Researcher: The target is the DNA-protecting protein DprA from Clostridium.

Target sequence: MVDLFKLWIITTEVSNNMKKYIYDEYHDFDTLRKMVINDNMTLLPKKIVEKFQKSYIKIEELAVEECKSIKDIHICTIYDIDYPISLLQYEDAPFGIFYKGGISTVNEKKNISIVGSRKCTRYGIDVTNSMVEQLSPYEINIVSGMAKGIDSVAHRAAIKNNINTIAVLGSGIDVIYPKENYRLYHEILDNGGCIISEFPLGTPPLSRNFPMRNRIISGMCELLVVTEGGEKSGTLITVGAALEQGKNIIVVPGSIFSSESKGTNKLIKDGAYVYTDIEDVLNLLNISRVSIDNKNITTVKSKLEERIYQVIDDNPIHIDKIIKLVDVDINRLYKLLFELQVKEEILCLSGNFYVRINK

Starting minibinder: SEEMMEKLKEFTGADTVEEAEYFLESVGKWLKNKGEYDVELAVELVVSSSAYLNDDYDEDEEEEIKDLLREFFEEFGKQ

Backbone model:
């Protein structure tokens, strides 16, 4: 059952300081309701009383009717043990948040926020997938905003690699945006992840909400990773919030000819940390690298399988280059690459790139 | 119309007409659920919420967008 007192306060469009004041002074739903109805007896400003009166109508409707739309929606405030502790240090911390799914890991694991361009490139996709996969041995969460592009890639990579992921929305928690991420929203929840929103139920994904949402993405993290972003990208707003919050920022370098790397390359010029391999991330998180033993390659390989395996190393290589190096017909190459994947010796990355599995 | 929705797509920063329509419908539904549905309020909410995306629009372009939004929300309000 949703706490109606918390719901009413969090839903009302007043400042976080006012929400805290109301929560501390009135203690329960019935007390606040009496004061709002008899506003001539309260010390609260008339504008504040009117805002609580307006939101009360919706809260009363939810209290009376069966509200299946709020099933599995939870509320936590700055006073609750499940509240993201990292946010408490900021003056603009949300007084309360709505969440779905498993929030307990937010304070138990290190949070890495991954953000980037909505119009991401193949390079951005491949780097994000590679980075997230290499993080799977560690106790971390992947935080992002469930936007198109890099955000979605980061969430899906986390799910694929059994890494917990948290989506922070710019809409009400019950309004799935963008529409194409309806499946991703539910996949996050089905895999033990969490969906978070500061915004009241039903809030549409207004453009002004996303800068506000971005402070939560940056505020929750220990490290902000920026994989791609243009000069005027909304991703740079998240970077701005992270800088004000004193967060470490690591950036994936890109081609000077790529429009989606112009913002990130400028951040490098301005002194951001540079991503060149996973050690750069682990060092910023103060994590000792887990030694991943290679699987014993005691299974018999054909001479051709061994040649293919030898040309694939820790650097992703495109199938076209493998063909040139091994001099084998394409159909036979695909079969042998598949067999090596089944043996867990190599991995196929998007775009027909192949890399060794370092076990 | 298709031309109307293409212009609203660009204004809202949506990637597709379908996304723009979904967003605008979300605004309308939200105001109806609050019991505050008003075409001019919906228009101003969309315009003000998109302000940082709209720094390239002059007064004439903004008024054209407002007229298109009024047309959209007048039809939405009839539903």
């Amino acid at each position: 059952m949703v706490d109606l007192f918390k719901l009413w306060i969090i839903t009302t469009e007043v400042s976080n300081n006012m929400k805290k004041y109301i929560y501390d002074e009135y203690h329960d739903f019935d007390t606040l309701r009496k004061m709002v109805i008899n506003d001539n007896m309260t010390l609260l400003p008339k504008k504040i009383v009117e805002k609580f009166q307006k939101s009360y109508i919706k809260i009363e409707e939810l209290a009376v009717e069966e509200c299946k739309s709020i099933k599995d929606i939870h509320i936590c405030t700055i006073y609750d043990i499940d509240y993201p502790i990292s946010l408490l240090q900021y003056e603009d911390a949300p007084f309360g948040i709505f969440y779905k799914g498993g929030i307990s890991t937010v304070n138990e694991k290190k949070n890495i926020s991954i953000v980037g361009s909505r119009k991401c490139t193949r390079y951005g996709i491949d780097v994000t997938n590679s980075m997230v996969e290499q993080l799977s041995p560690y106790e971390i969460n992947i935080v992002s905003g469930m936007a198109k592009g890099i955000d979605s890639v980061a969430h899906r990579a986390a799910i694929k690699n059994n890494i917990n992921t948290i989506a922070v929305l710019g809409s009400g928690i019950d309004v799935i945006y963008p529409k194409e991420n309806y499946r991703l929203y539910h996949e996050i929840l089905d895999n033990g992840g969490c969906i978070i929103s500061e915004f009241p139920l039903g809030t549409p994904p207004l453009s002004r909400n996303f800068p506000m949402r971005n402070r939560i993405i940056s505020g929750m993290c220990e490290l902000l990773v920026v994989t791609e972003g243009g000069e005027k990208s909304g991703t740079l707003i998240t970077v701005g919030a992270a800088l004000e919050q004193g967060k470490n920022i690591i950036v994936v370098p890109g081609s000077i000819f790529s429009s989606e790397s112009k913002g990130t390359n400028k951040l490098i010029k301005d002194g951001a940390y540079v991503y060149t391999d996973i050690e750069d991330v682990l060092n910023l998180l103060n994590i000792s690298r887990v030694s991943i033993d290679n699987k014993n390659i005691t299974t018999v390989k054909s001479k051709l399988e061994e040649r293919i395996y030898q040309v694939i190393d820790d650097n992703p290589i495109h199938i076209d280059k493998i063909i040139k190096l091994v001099d084998v017909d394409i159909n036979r190459l695909y079969k042998l690459l598949f067999e090596l994947q089944v043996k867990e010796e190599i991995l196929c990355l998007s775009g027909n790139f192949y890399v060794r599995i370092n076990k | 119309s298709e031309e109307m929705m293409e212009k609203l797509k660009e204004f809202t920063g949506a990637d597709t007409v379908e996304e723009a329509e979904y967003f605008l419908e979300s605004v309308g539904k939200w105001l109806k659920n609050k019991g505050e549905y008003d075409v001019e309020l919906a228009v101003e909410l969309v315009v003000s919420s998109s302000a940082y995306l709209n720094d390239d629009y002059d007064e004439d372009e903004e008024e054209e967008i407002k007229d298109l939004l009024r047309e959209f929300f007048e039809e939405f309000g009839k539903q």

All structures and binding effects here are computational predictions, with no experimental measurements behind them.

What is your verdict on Gly13Trp/Trp30Leu in the binder: a help, a hindrance, or neither?

Modeller: A predicted hindrance. Position 13 lies in a loop and position 30 in helix 2. Neither this design nor the starting one has a reliable pose, so contacts cannot explain the loss. The starting design remains the parent.

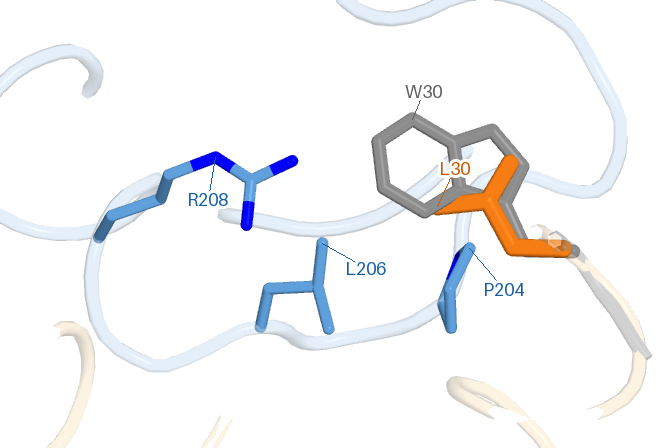
Trp30Leu near target Pro204, Leu206 and Arg208, with the old side chain gray, the new one orange and target residues blue. Only one of the repeated predictions is pictured each time, with dashes for its possible hydrogen bonds; the description keeps to bonds found in a majority of the models.

Researcher: Does Glu36Gln/Ser50Arg improve complementarity at the interface?

Modeller: No, predicted binding worsens. These mutations, in a loop and helix 3, make the binder more positive, but its placement is still too uncertain to interpret. Both are dropped.

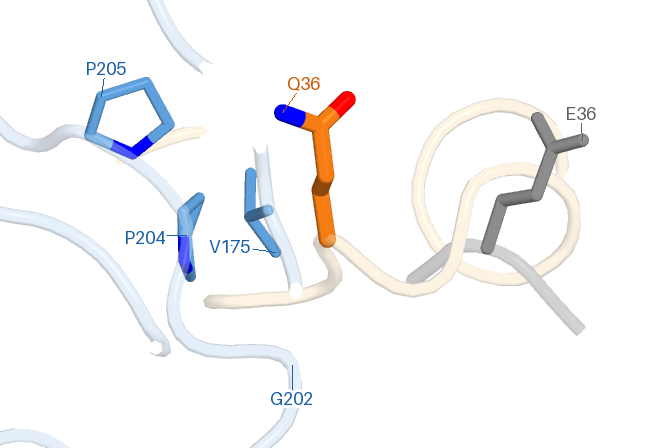
Glu36Gln with target Val175, Gly202, Pro204 and Pro205.

Researcher: Ser26Val would impair recognition of the target. True?

Modeller: Not true; recognition is predicted to improve. The binder now has a credible pose, with Val26 in helix 2 resting against target Val175 and Pro204. A small hydrocarbon side chain probably suits that nonpolar patch better than serine's hydroxyl. This design becomes the parent.

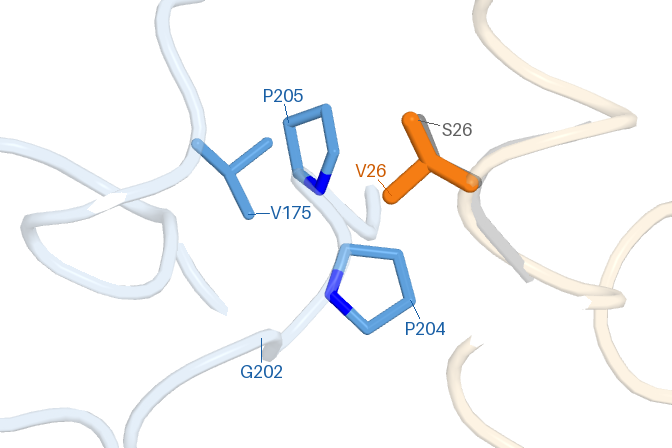
Ser26Val with target Val175, Gly202, Pro204 and Pro205.

Researcher: Is binding better after Tyr22Lys/Ser49Asp, or not?

Modeller: No, it is predicted to be far worse. In the parent, Tyr22 in helix 2 hydrogen-bonds to the backbone of target Ile176 and leans on target Lys179. Binder Ser49, in helix 3, touches target Leu206 and hydrogen-bonds with target Ser207. Introducing charges at both positions leaves no dependable pose, though either could be responsible. The parent stays.

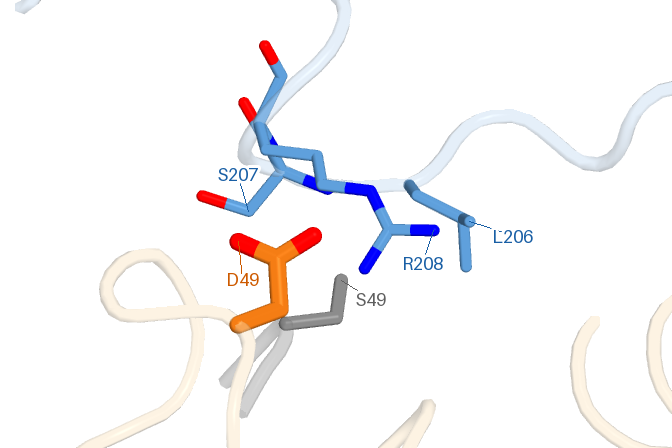
Ser49Asp with target Leu206, Ser207 and Arg208.

Researcher: What's the likely effect of Tyr22Ile?

Modeller: Likely a large loss in predicted binding, so it is discarded. Isoleucine cannot make tyrosine's hydrogen bond to target Ile176, and the pose becomes uncertain. Hydrophobicity alone seems insufficient here; the ring's shape or its hydroxyl may matter.

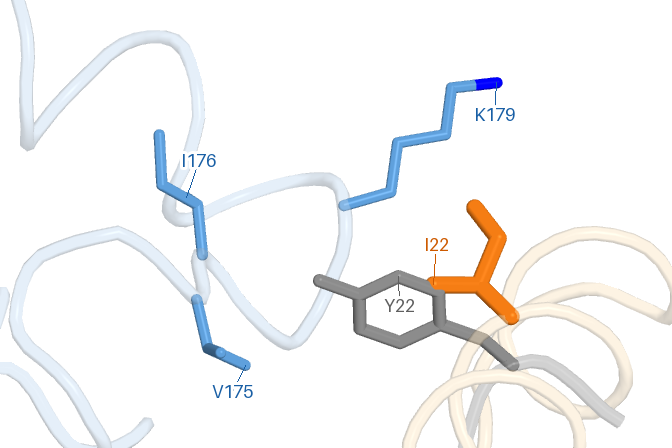
Tyr22Ile with target Val175, Ile176 and Lys179.

Researcher: True or false: Gly13Trp alone strengthens binding.

Modeller: False; predicted binding is essentially unchanged. The loop glycine only grazes target Arg118, whereas tryptophan lies against target Tyr177 and Pro178. However, binder Ser49 loses its contact with target Leu206, and binder Lys34 approaches the similarly charged target Arg208. These costs may cancel the added packing, and the parent keeps glycine.

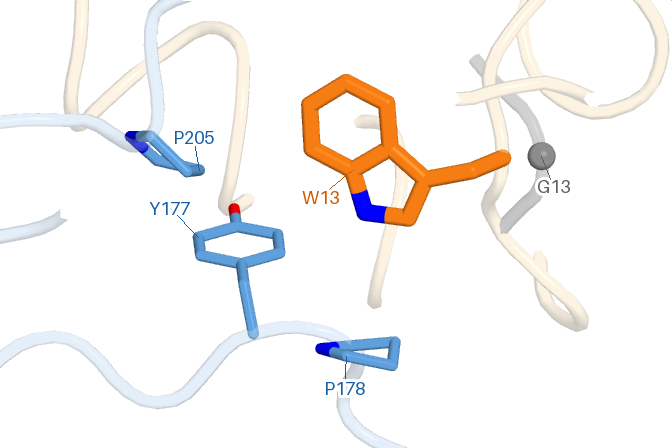
Gly13Trp with target Tyr177, Pro178 and Pro205.

Researcher: Is Asp15Phe/Tyr22Phe a help, a hindrance, or neither?

Modeller: A large hindrance in the predictions, and neither mutation is kept. The binder's loop residue Asp15 forms a salt bridge with target Lys148, although it also sits near the negative target Glu180. The mutations remove that carboxylate and the hydroxyl of binder Tyr22, and no reliable pose remains. Their effects cannot be separated.

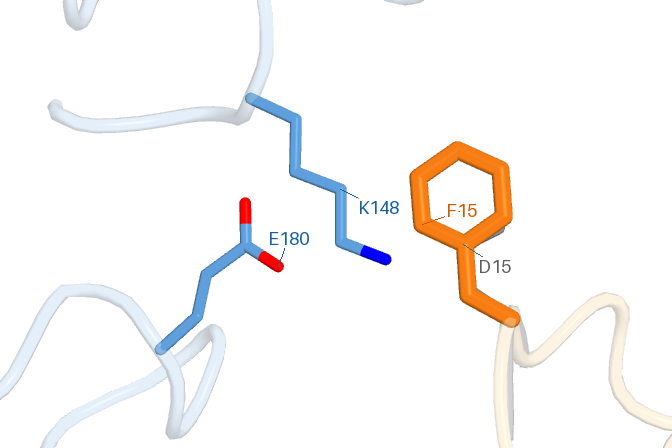
Asp15Phe with target Lys148 and Glu180.

Researcher: Does Glu2Ile/Asp55Pro improve the fit to the target?

Modeller: Yes, predicted binding improves greatly. Position 2 in helix 1 makes no lasting target contact before or after. Neither does the loop aspartate at 55, but proline there nestles against target Arg118 and Lys119 and may stiffen the loop.

Elsewhere, binder Phe23 gains packing with target Tyr177, and binder Tyr52 and Leu53 with target Phe210. Binder Tyr22 loses its hydrogen bond to target Ile176, so that bond seems dispensable in this setting, and binder Trp30 loses contact with target Gly202. Proline is the more visible contributor, but neither mutation is tested alone. Both enter the new parent.

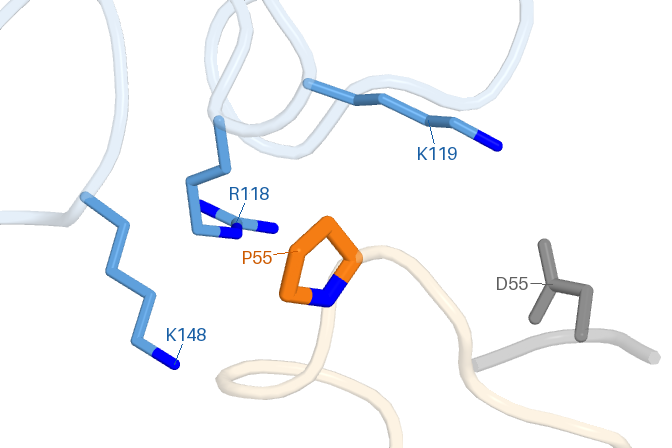
Asp55Pro with target Arg118, Lys119 and Lys148.

Researcher: Leu45Phe/Ser49Phe would impair recognition. True?

Modeller: True, predicted recognition is severely impaired. Both original helix 3 residues touch target Leu206, and the serine also hydrogen-bonds to the backbone of target Ser207. With phenylalanines, the binder has no settled placement. Crowding or loss of the hydroxyl could explain this, and the parent stands.

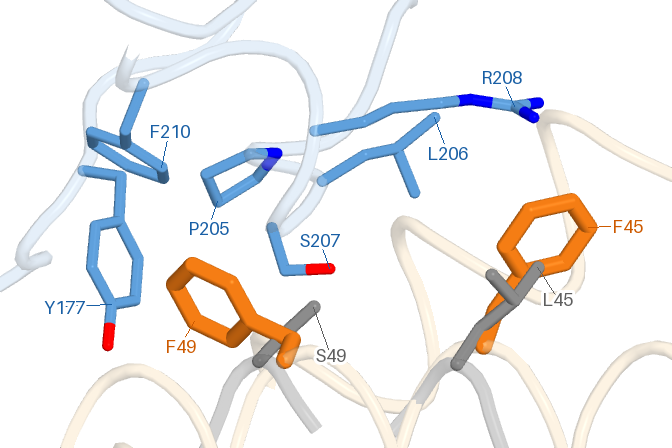
Leu45Phe/Ser49Phe with target Pro205, Leu206, Ser207 and nearby residues.

Researcher: Is binding better after Thr12Ser/Ser48Lys, or not?

Modeller: No, computed binding is far worse, and both are dropped. Position 12 in helix 1 loses a faint contact with target Tyr177. In helix 3, Ser48 hydrogen-bonds to target Ser207, which lysine merely brushes, and binder Ser49 also loses its packing with target Leu206. A long, charged side chain may fit poorly at 48, though the other mutation could contribute.

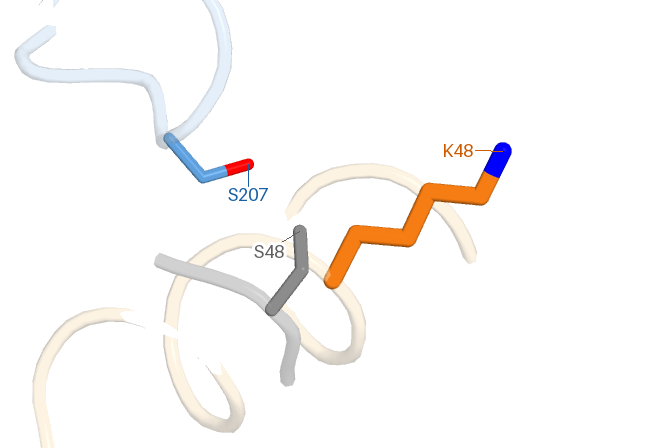
Ser48Lys with target Ser207.

Researcher: What's the likely effect of Asp15Ile/Pro55Ser?

Modeller: A large predicted loss in binding. Isoleucine removes the like-charge pairing with target Glu180 and meets target Arg118, but serine gives up proline's packing with target Arg118 and Lys119.

The pose also shifts. Binder Gly13 switches its backbone hydrogen bond from target Lys148 to Arg118, binder Glu19 trades its bond to the backbone of target Lys179 for salt bridges with target Arg118 and Lys148, and binder Phe23 leaves target Tyr177. The new salt bridges apparently cannot repay the losses, so the parent is retained.

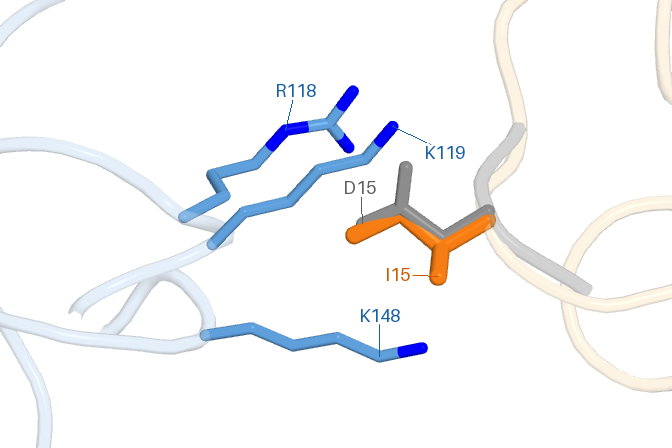
Asp15Ile with target Arg118, Lys119 and Lys148.

Researcher: True or false: Asp15Arg/Leu53Val strengthens binding.

Modeller: False; predicted binding gets much weaker, with no trustworthy pose. Arginine might seem a good partner for target Glu180, but the design also shortens binder Leu53, which sits against target Tyr177, Pro205 and Phe210. Valine has less reach and is less favorable in a helix. That is a plausible cause, though not an isolated one, and neither mutation carries forward.

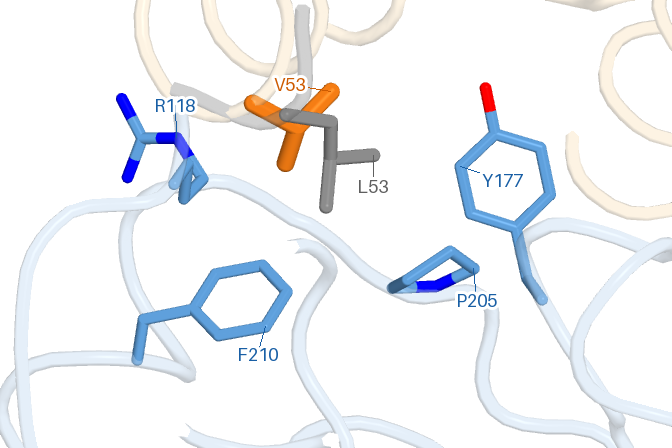
Leu53Val with target Arg118, Tyr177, Pro205 and Phe210.

Researcher: Your verdict on Phe23Met: a help, a hindrance, or neither?

Modeller: A hindrance to modelled binding. Methionine in helix 2 still reaches target Tyr177 and Pro205, and binder Ser49 gains a hydrogen bond to that proline's backbone. However, packing is lost between binder Tyr22 and target Lys179, and between binder Ser49 and target Leu206. The rigid ring may support the interface better than a flexible chain, and the parent keeps it.

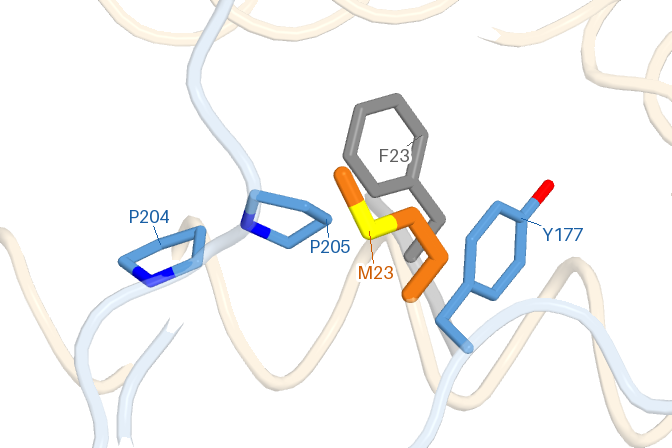
Phe23Met with target Tyr177, Pro204 and Pro205.

Researcher: Does Ala14Trp/Tyr22Glu improve complementarity?

Modeller: No, predicted binding worsens sharply. In the parent, loop residue Ala14 skims target Tyr177, and Tyr22 rests on target Lys179. The mutant cannot be placed with confidence. Losing the tyrosine would fit the earlier results at 22, but tryptophan's bulk may also hurt. Both are discarded.

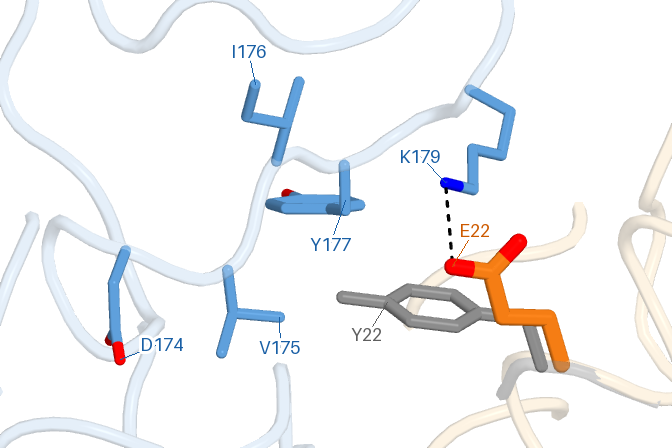
Tyr22Glu with target Asp174, Val175, Ile176, Tyr177 and Lys179.

Researcher: Tyr52Asn would impair recognition. True?

Modeller: True, and the predicted impairment is large. This helix 3 tyrosine lies against target Arg118, Ser207 and Phe210, while asparagine reaches only the serine. Binder Ser49 also loses contact with target Leu206. A small amide probably cannot replace the ring's broad surface, so the parent stays.

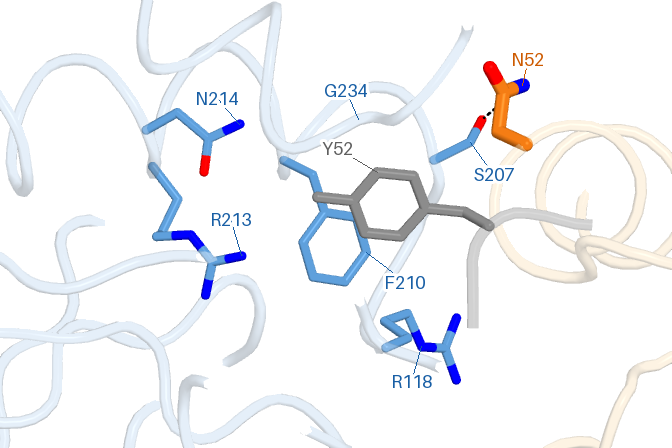
Tyr52Asn with target Arg118, Ser207, Phe210 and nearby residues.

Researcher: Is binding better after Tyr52Ala, or not?

Modeller: No, it is predicted to be worse, though by less than with asparagine. The same packing disappears, but the backbone of binder Leu53 gains a hydrogen bond to target Arg118. That bond, or alanine's preference for helices, may soften the loss. The parent keeps tyrosine.

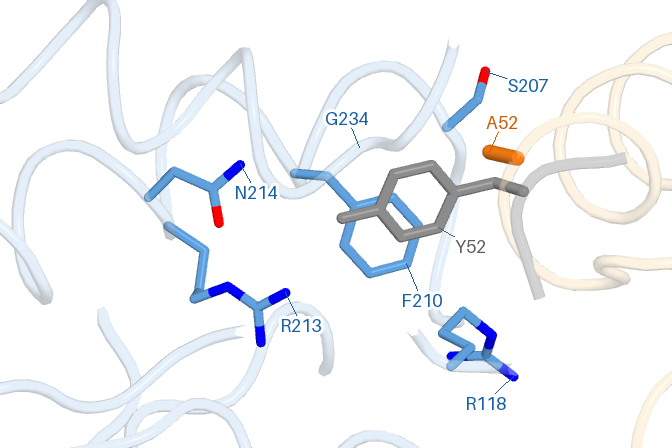
Tyr52Ala with target Arg118, Ser207, Phe210 and nearby residues.

Researcher: What's the likely effect of Ala14Asp/Glu19Asp?

Modeller: Likely a gain, according to the predictions. Where alanine only grazes target Tyr177, Asp14 both hydrogen-bonds to it and presses against it. Asp19 in helix 2 preserves glutamate's packing with target Lys179 and the bond to its backbone. Binder Tyr22 loses contact with that lysine, and binder Ser49 with target Leu206. The new hydrogen bond may outweigh those losses, but the gain belongs to the pair, and both are kept.

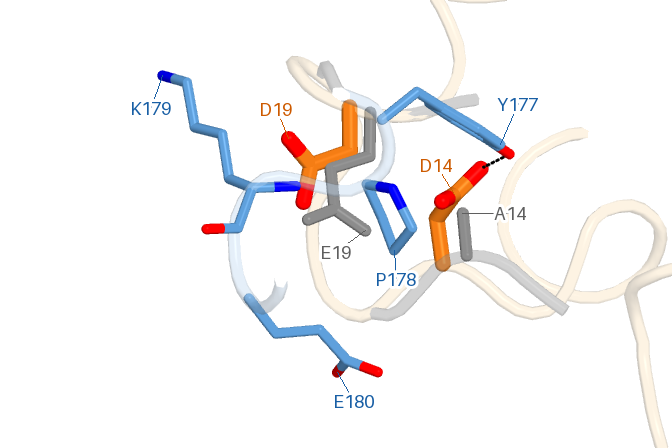
Ala14Asp/Glu19Asp with target Tyr177, Pro178, Lys179 and Glu180.

Researcher: Which design is best overall?

Modeller: This last one, carrying Glu2Ile/Ala14Asp/Glu19Asp/Ser26Val/Asp55Pro. It is predicted to bind far better than the start, with a confidently modelled interface.

Final sequence: SIEMMEKLKEFTGDDTVEDAEYFLEVVGKWLKNKGEYDVELAVELVVSSSAYLNPDYDEDEEEEIKDLLREFFEEFGKQ

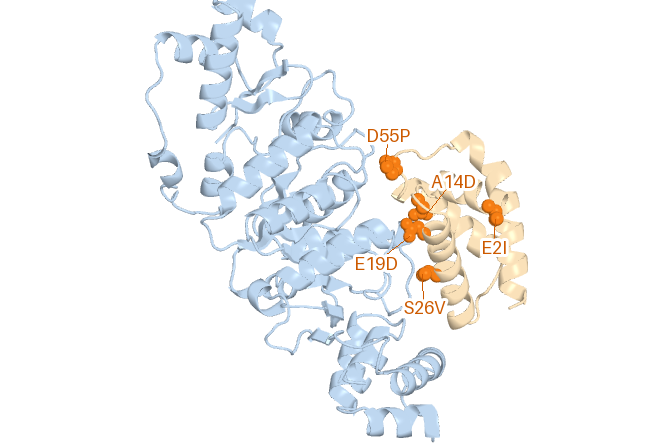
The final complex, with the target pale blue, the binder pale orange and side chains that differ from the start as orange spheres.

Researcher: What does this target want from a binder?

Modeller: The predictions favor nonpolar and aromatic side chains at the center. In binder helix 2, Val26 covers target Val175 and Pro204, Tyr22 and Phe23 meet target Tyr177, and Val27 and Trp30 add packing around target Pro204. In helix 3, Leu45 meets target Leu206, while Tyr52 and Leu53 cover target Phe210. Single mutations give the clearest support for valine at 26 and for the aromatic residues at 22, 23 and 52.

Around that center, the favored design uses short polar side chains: Ser48 and Ser49 hydrogen-bond to target Ser207, Asp14 to target Tyr177, and Asp19 to the backbone of target Lys179. Binder Pro55 rests against target Lys119 and Lys148, and salt bridges join binder Lys34 to target Glu13 and binder Asp56 to target Lys119.

The predictions disfavor replacing the rings at 22, 23 and 52. They also argue against bulk or charge at 48 and 49, shortening Leu53 and removing Pro55, although that evidence comes from paired mutations. Every design replacing binder Asp15 also fares far worse, always alongside another mutation, so relieving its apparent repulsion with target Glu180 has no demonstrated benefit.